Changing a minibinder against a polyketide cyclase/dehydrase

The site on this polyketide cyclase/dehydrase posed a problem of mixed chemistry. A helical stretch and nearby loops presented prolines, leucines and small residues, which have little to offer a hydrogen-bonding partner beyond their backbone, alongside flexible, positively charged arginines. An 87-residue helical minibinder had to accommodate both. All structures and binding changes described here came from computer prediction, not from the lab.

Target sequence: MGLDYVRTAPLRLVFVAETTAPPEAVFQALADVENWPRWYRQVAAARSADDGKGREIRLKGGTRFVETVMAADPAECYAYRVDRTNAPGLRALLEEWRLMPSPSGTGSVVRYTFAVDGVAPLRGALRLLRPGLRRAFRDAVRALDRRLADRAAD

Starting binder: SEKEKKEKLYEKVVKIMDKVLKIMEKEIDELDLEELEELLKEANGYLKILKKQPEDKQLSEAKSKLKKFRKQLKEVIEEKKEKLKKQ

Folding the sequences together gives this model.
Amino acid sequence: MGLDYVRTAPLRLVFVAETTAPPEAVFQALADVENWPRWYRQVAAARSADDGKGREIRLKGGTRFVETVMAADPAECYAYRVDRTNAPGLRALLEEWRLMPSPSGTGSVVRYTFAVDGVAPLRGALRLLRPGLRRAFRDAVRALDRRLADRAAD
Amino acid sequence: SEKEKKEKLYEKVVKIMDKVLKIMEKEIDELDLEELEELLKEANGYLKILKKQPEDKQLSEAKSKLKKFRKQLKEVIEEKKEKLKKQ
């Protein structure tokens, strides 16, 4: 499964947010896998593997993902595919973070795509959860942006 | 058996749906009308999916919970429409 899955997946959830941080800073924070729990509330633990080519993620609640990084293009794209998981009914998942300079200044526009397949009841549950996922995404991006802003002031 | 494996899988997915509904019950008052109407459409679609599945005890309970959520959703939509009329 390649990056084109973000366009061909049976279910695609796309969310957009802005940061004051520039795209390179956002990218570096995304690629800094082991610090994800510090800004992404739903992530309980994260470990980088294979010199940055792999990810091991544990969510609050016990869901685990073993992932392959599919793209790590500075200031442009960070994407990863789930290879193994204990999420029931999940068949495929690829998440893509695409970064662009904000037209209003030095910040960023962040476009996140959640490209997924699973058994029909799971897909239905994910569709119901869409507004909650959107809020979780926006909260995470806001927390990331605040963290990056605090570090720049120091 | 394959039947048992499928039943255990669906049991786990129904538990995920229950958690999703609990999350969304807390979120619906914060959504705007467009988001609420989209969510109502998704709830109706999900009920359609569940009705196509073979009957079992956990799916029946899941359908009941989803119908209750849909009722709450319709009430919140109506409340927001009434507020917009007064503006």

Each step applied two changes to the current lead, the best binder so far, and was judged against it. Because changes came in pairs, the reasons offered are inferences.

The first step changed glutamate 42 to methionine and isoleucine 49 to phenylalanine, both in the binder's second helix. Against the starting design, predicted binding was much weaker. Glu42 had rested on the target's Arg127 and formed a salt bridge with its Arg130, which methionine could not do, while Ile49 had made no consistent contact. The variant could not be placed reliably on the target, so its contacts offered no explanation.

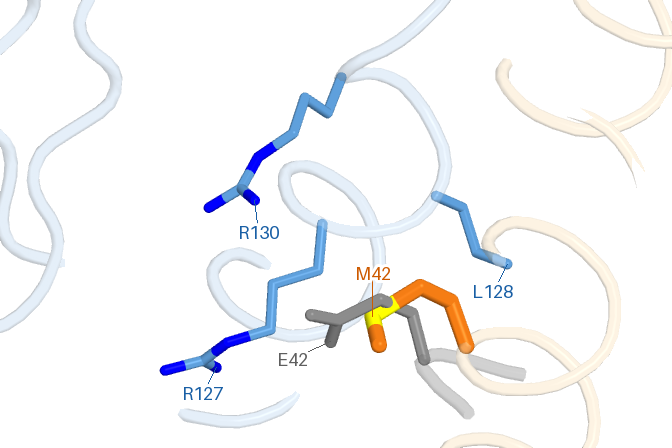
Glutamate 42 to methionine near Arg127, Leu128 and Arg130, with the old side chain gray, the new one orange and target residues blue. In every panel, a dashed line is a polar contact in that particular model; the text counts only contacts that most of the models share.

Substituting valine 13 to isoleucine and glutamate 42 to valine greatly reduced predicted affinity. Val13, in the first helix, had touched the target's Pro88, Pro121 and Leu122. Again the binding arrangement was uncertain. Both steps so far had put a nonpolar residue at 42, suggesting that the neighboring arginines favored a polar partner.

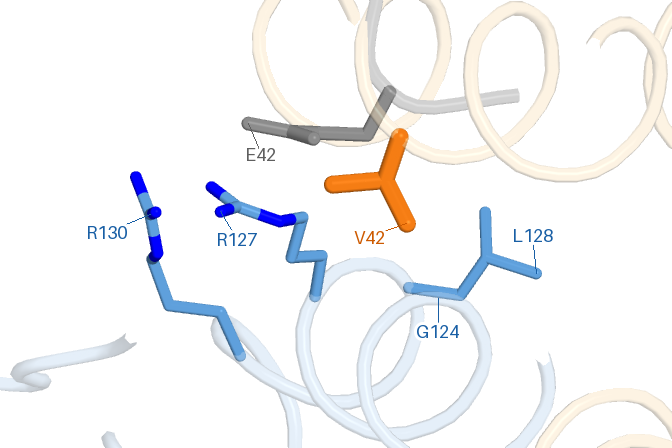
Glutamate 42 to valine, overlaid on the earlier pose, near the target's Arg127, Leu128 and Arg130.

Next came glutamate 42 to asparagine and tyrosine 46 to phenylalanine, and predicted binding moved upward. Asn42 gave up the salt bridge but hydrogen-bonded to the backbone of the target's Arg127, so a charge was not essential here. Phe46, one turn along, lost tyrosine's hydrogen bond to the target's Pro121 backbone, kept its packing against Pro121, Gly124 and Leu128, and added Ala125. A plain ring plausibly suited this nonpolar patch. The variant became the current lead.

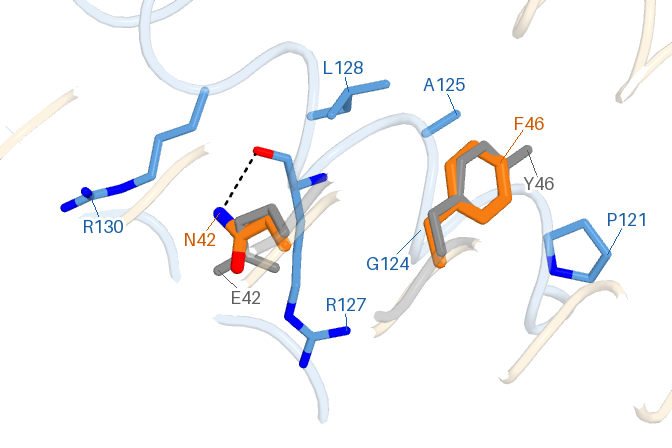
Tyrosine 46 to phenylalanine and glutamate 42 to asparagine beside the target's Pro121, Gly124, Ala125, Arg127 and Leu128.

With leucine 31 to phenylalanine and leucine 39 to threonine, the modelled association seemed to improve. In the loop between the first two helices, Leu31 had reached only the target's Pro131, whereas Phe31 also lay against Arg135, whose flat charged group can pair well with a ring. The binder's Glu35 gained a salt bridge to that arginine, and Glu30 a backbone hydrogen bond. Thr39 only grazed the target's Leu128, which Leu39 had packed against. Both changes were carried forward.

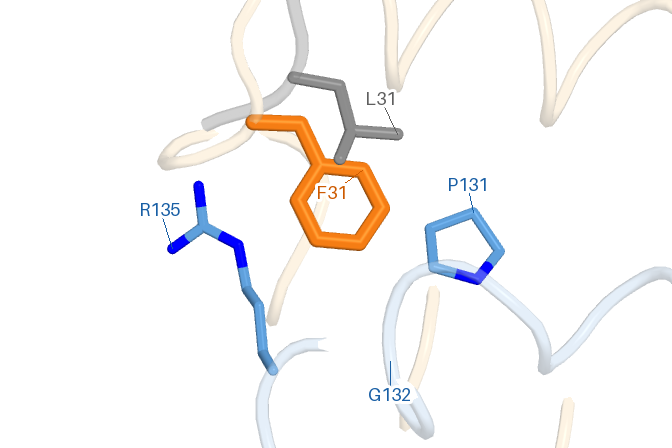
Leucine 31 to phenylalanine beside the target's Pro131, Gly132 and Arg135.

In silico, the affinity of the methionine 24 to tryptophan and phenylalanine 46 to serine variant declined relative to the current lead. Met24, in the first helix, had covered the target's Leu128 and Leu129; tryptophan instead touched Pro131 and hydrogen-bonded to the Leu128 backbone. Ser46 bonded to the target's Gly124 backbone but left Pro121, Ala125 and Leu128. Two new hydrogen bonds apparently did not repay the lost nonpolar packing.

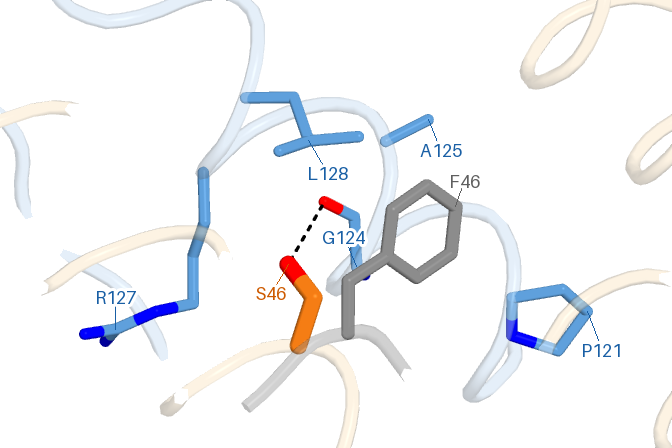
Phenylalanine 46 to serine near the target's Pro121, Gly124, Ala125 and Leu128.

Lysine 12 to glutamate with glutamine 53 to methionine gave stronger predicted binding than the current lead. Glu12, in the first helix, kept lysine's contact with the target's Pro88 and added a hydrogen bond to the Gly89 backbone. Met53, in the loop after the second helix, met the target's Pro121 as glutamine had, but with a greasier side chain that may have suited proline better. The binder's Leu9 also gained contact with the target's Val119. This became the current lead.

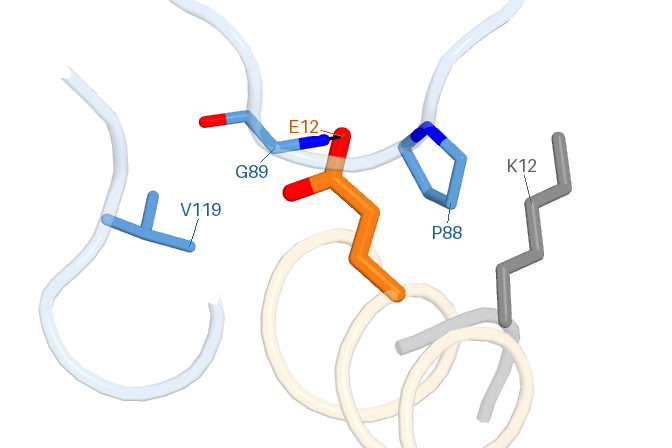
Lysine 12 to glutamate beside the target's Pro88, Gly89 and Val119.

The tyrosine 10 to aspartate and glutamate 27 to phenylalanine substitutions, both in the first helix, were about neutral for predicted affinity. Position 10 made no lasting contact in either form. Glu27 had only brushed the target's Gly132, while Phe27 packed against both Gly132 and Arg135. The extra contact brought no evident benefit, and the lead was kept.

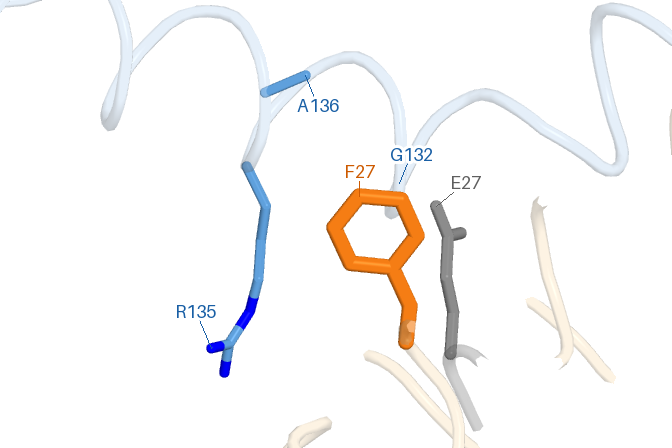
Glutamate 27 to phenylalanine near the target's Gly132, Arg135 and Ala136.

For methionine 24 to glutamine with glutamate 27 to phenylalanine, predicted binding went sharply downward. Gln24 hydrogen-bonded to the backbone of the target's Leu128 and Gly132 and still touched Leu129, but no longer packed on Leu128. Phe27 touched only Arg135. Since Phe27 had just been tolerated, the likelier cause was a polar amide replacing methionine against the leucines.

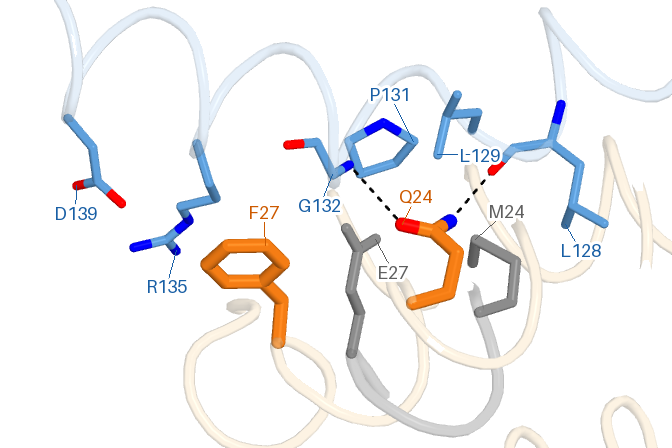
Methionine 24 to glutamine and glutamate 27 to phenylalanine near the target's Leu128, Leu129, Gly132 and Arg135.

With alanine 43 to serine and leucine 50 to phenylalanine in the second helix, the predicted association seemed to deteriorate greatly. Position 43 skimmed the target's Leu128 before and after. Leu50 had packed against the target's Pro121, and Phe50 lost that contact. The rigid ring may have fitted poorly, or serine may have weakened the helix.

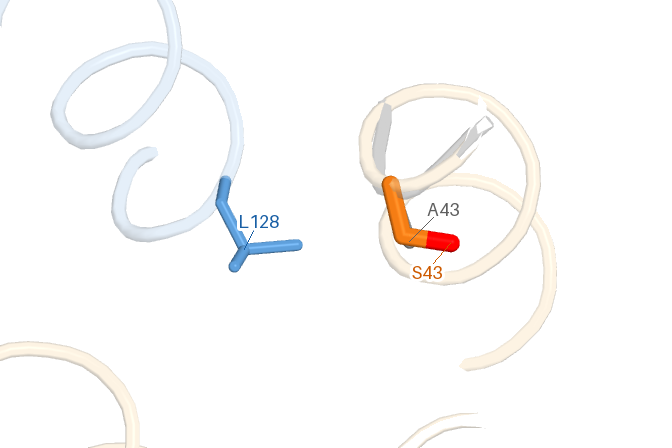
Alanine 43 to serine near the target's Leu128.

In silico, leucine 9 to isoleucine with glutamate 27 to phenylalanine lowered affinity. Phe27 lay against the target's Gly132 and Arg135, as it had in the neutral step, but Ile9, early in the first helix, lost leucine's contact with the target's Val119. That pointed to position 9, where side-chain shape seemed to matter even at equal size.

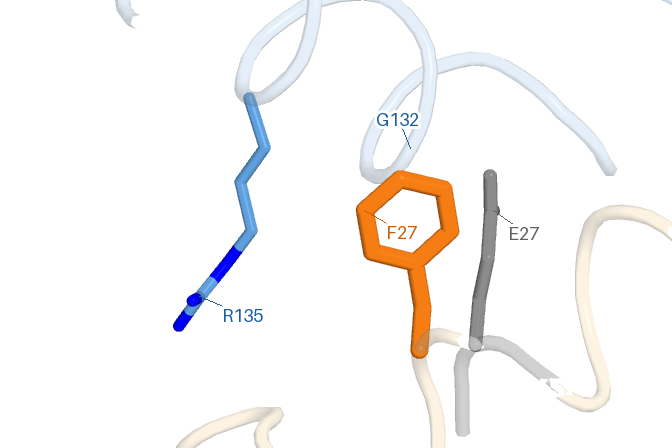
Glutamate 27 to phenylalanine beside the target's Gly132 and Arg135.

Valine 20 to alanine with glutamate 35 to alanine was predicted to bind much more weakly than the current lead. Val20, midway along the first helix, had touched the target's Ala125, Leu128 and Leu129, and alanine reached only Leu129. Ala35, in the second helix, lost the salt bridge to the target's Arg135 and most of the contact with Pro131. Either loss could have been costly.

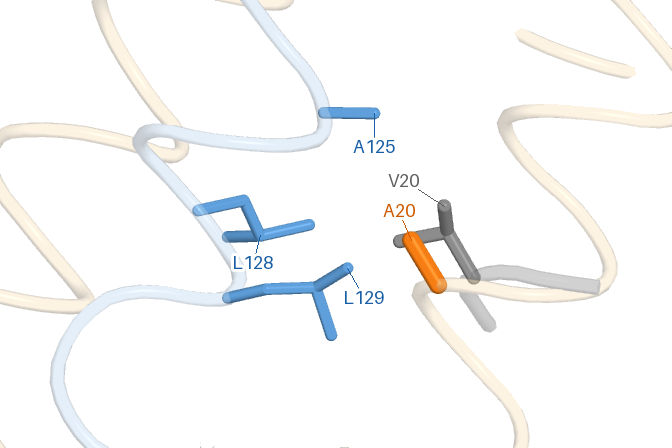
Valine 20 to alanine beside the target's Ala125, Leu128 and Leu129.

Substituting glutamate 35 to alanine and leucine 66 to glutamate also greatly reduced predicted affinity. The salt bridge vanished again, as did the binder's Glu30 hydrogen bond and Phe31 packing with the target's Arg135. Two large declines with Ala35 suggested that Glu35 mattered. However, Leu66 in the third helix had lightly touched the target's Leu128 and Glu66 did not, and a charge there might have disturbed the binder's own fold.

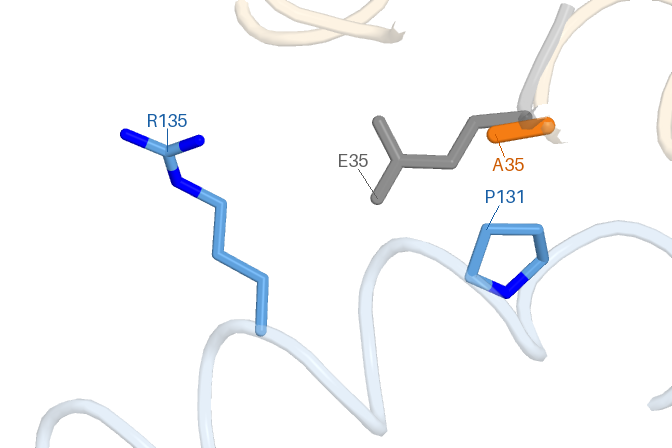
Glutamate 35 to alanine near the target's Pro131 and Arg135.

Leucine 9 to arginine with leucine 21 to arginine sent predicted binding downward. Leu9 had rested on the target's Val119 and Leu21 had grazed its Leu128, but neither arginine found a stable partner. Long, positive side chains were probably a poor match for these nonpolar spots on an arginine-rich target.

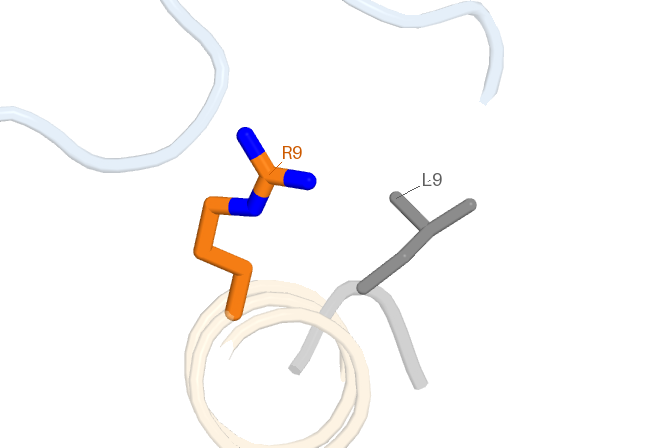
Leucine 9 to arginine, with the old binder overlaid on the new pose and no target residue near enough to draw.

With leucine 9 to valine and alanine 43 to valine, the modelled association seemed to worsen greatly. Val9 lost the target's Val119 and only brushed Pro88 and Gly89. Val43 stayed at the edge of the target's Leu128, while the binder's Asn42 lost its contact with that leucine. Valine is less comfortable in a helix than leucine or alanine, which may have compounded the lost packing.

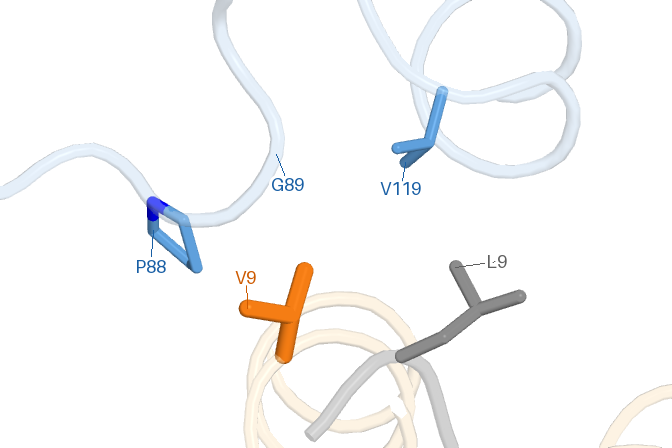
Leucine 9 to valine near the target's Pro88, Gly89 and Val119.

In silico, the affinity of the glutamate 12 to aspartate and phenylalanine 31 to tyrosine variant was on par with the current lead, which was retained. The shorter Asp12 kept the target's Pro88 but lost the Gly89 hydrogen bond. Tyr31 preserved the packing against the target's Pro131 and Arg135 and hydrogen-bonded to the Gly132 backbone. Either ring seemed acceptable, although a gain and a loss could have cancelled.

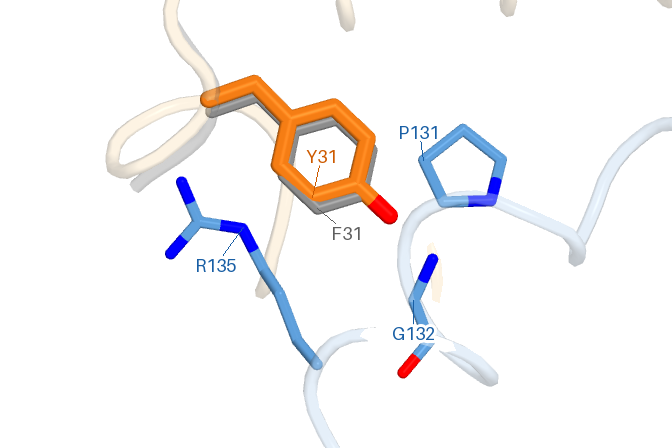
Phenylalanine 31 to tyrosine beside the target's Pro131, Gly132 and Arg135.

Phenylalanine 31 to leucine with asparagine 42 to glutamine gave far weaker predicted binding. Leu31 kept the target's Pro131 but left Gly132 and Arg135. Gln42, one carbon longer than asparagine, still touched the target's Arg127 but lost both the backbone hydrogen bond and the contact with Leu128. Polarity alone therefore may not have sufficed at 42.

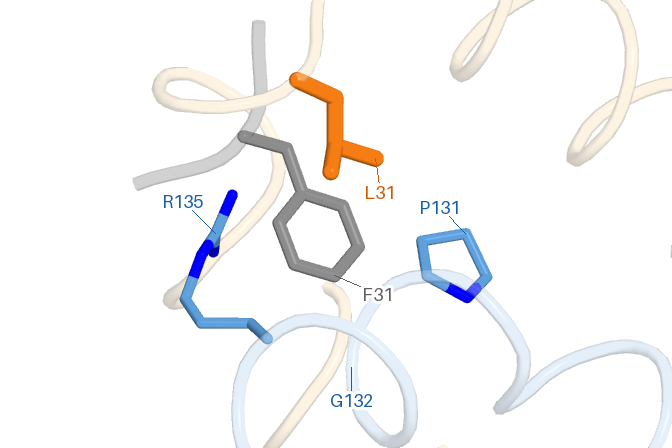
Phenylalanine 31 to leucine near the target's Pro131, Gly132 and Arg135.

The glutamate 27 to glycine and glutamate 38 to leucine substitutions reduced predicted affinity. Glu38, in the second helix, had formed a salt bridge with the target's Arg130 and touched Pro131. Neither new residue held a contact, and the binder adopted a different pose. The missing charge pair could have been responsible, as could a helix loosened by glycine.

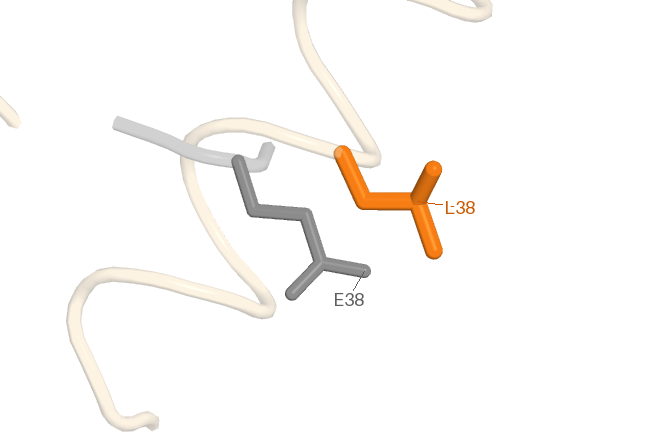
Glutamate 38 to leucine, with the old binder overlaid on the new pose and no target residue within drawing range.

For glutamate 12 to threonine with glutamate 30 to arginine, predicted binding moved in neither direction. Thr12 kept the target's Pro88 without the Gly89 hydrogen bond, again suggesting that this bond was dispensable. Arg30, at the end of the first helix, retained the backbone hydrogen bond to the target's Arg135 and gained a salt bridge to Asp139, but came close to its Arg41 and Arg135. Attraction and repulsion may have balanced, and the lead stayed.

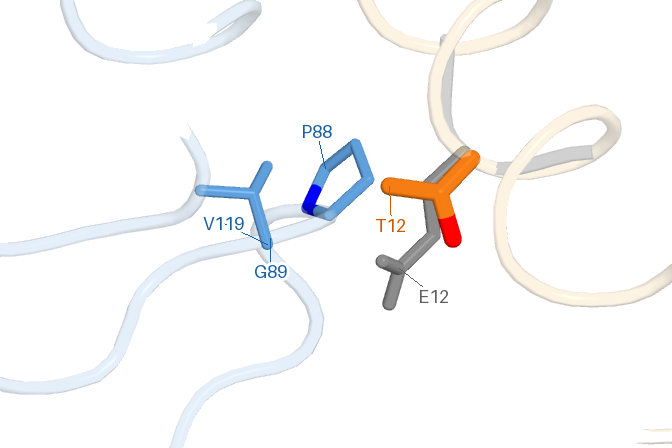
Glutamate 12 to threonine beside the target's Pro88, Gly89 and Val119.

The best design overall was the lead from the sixth step, carrying Glu12, Phe31, Thr39, Asn42, Phe46 and Met53. It was predicted to bind far better than the start, with a confidently modelled interface.

Final binder: SEKEKKEKLYEEVVKIMDKVLKIMEKEIDEFDLEELEETLKNANGFLKILKKMPEDKQLSEAKSKLKKFRKQLKEVIEEKKEKLKKQ

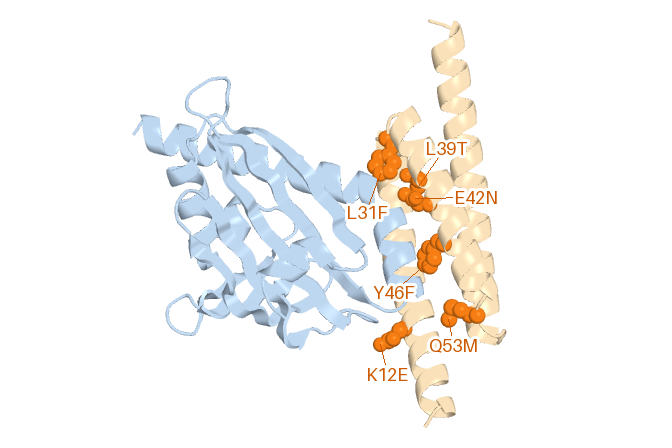
The final complex, with the target pale blue, the binder pale orange and side chains that differ from the start as orange spheres.

The predictions favored a close-fitting nonpolar center. The binder's Val20, Ile23 and Met24 covered the target's Leu128 and Leu129 patch, Phe46 spanned Pro121 to Leu128, and Val13, Ile49, Leu50 and Met53 surrounded Pro121. Toward the target's loops, Leu9 met Val119 and Ile16 met Pro88, while position 12 accepted several polar residues. Around the target's arginines, the predictions favored an aromatic ring at 31, glutamates at 35 and 38 to pair with Arg135 and Arg130, and asparagine at 42 to reach the Arg127 backbone. With the caution that every change had a partner, they argued against replacing Leu9 or Ala43, shrinking Val20, enlarging Leu50, making 42 nonpolar, removing those two glutamates, or trading nonpolar packing at 24 and 46 for hydrogen bonds.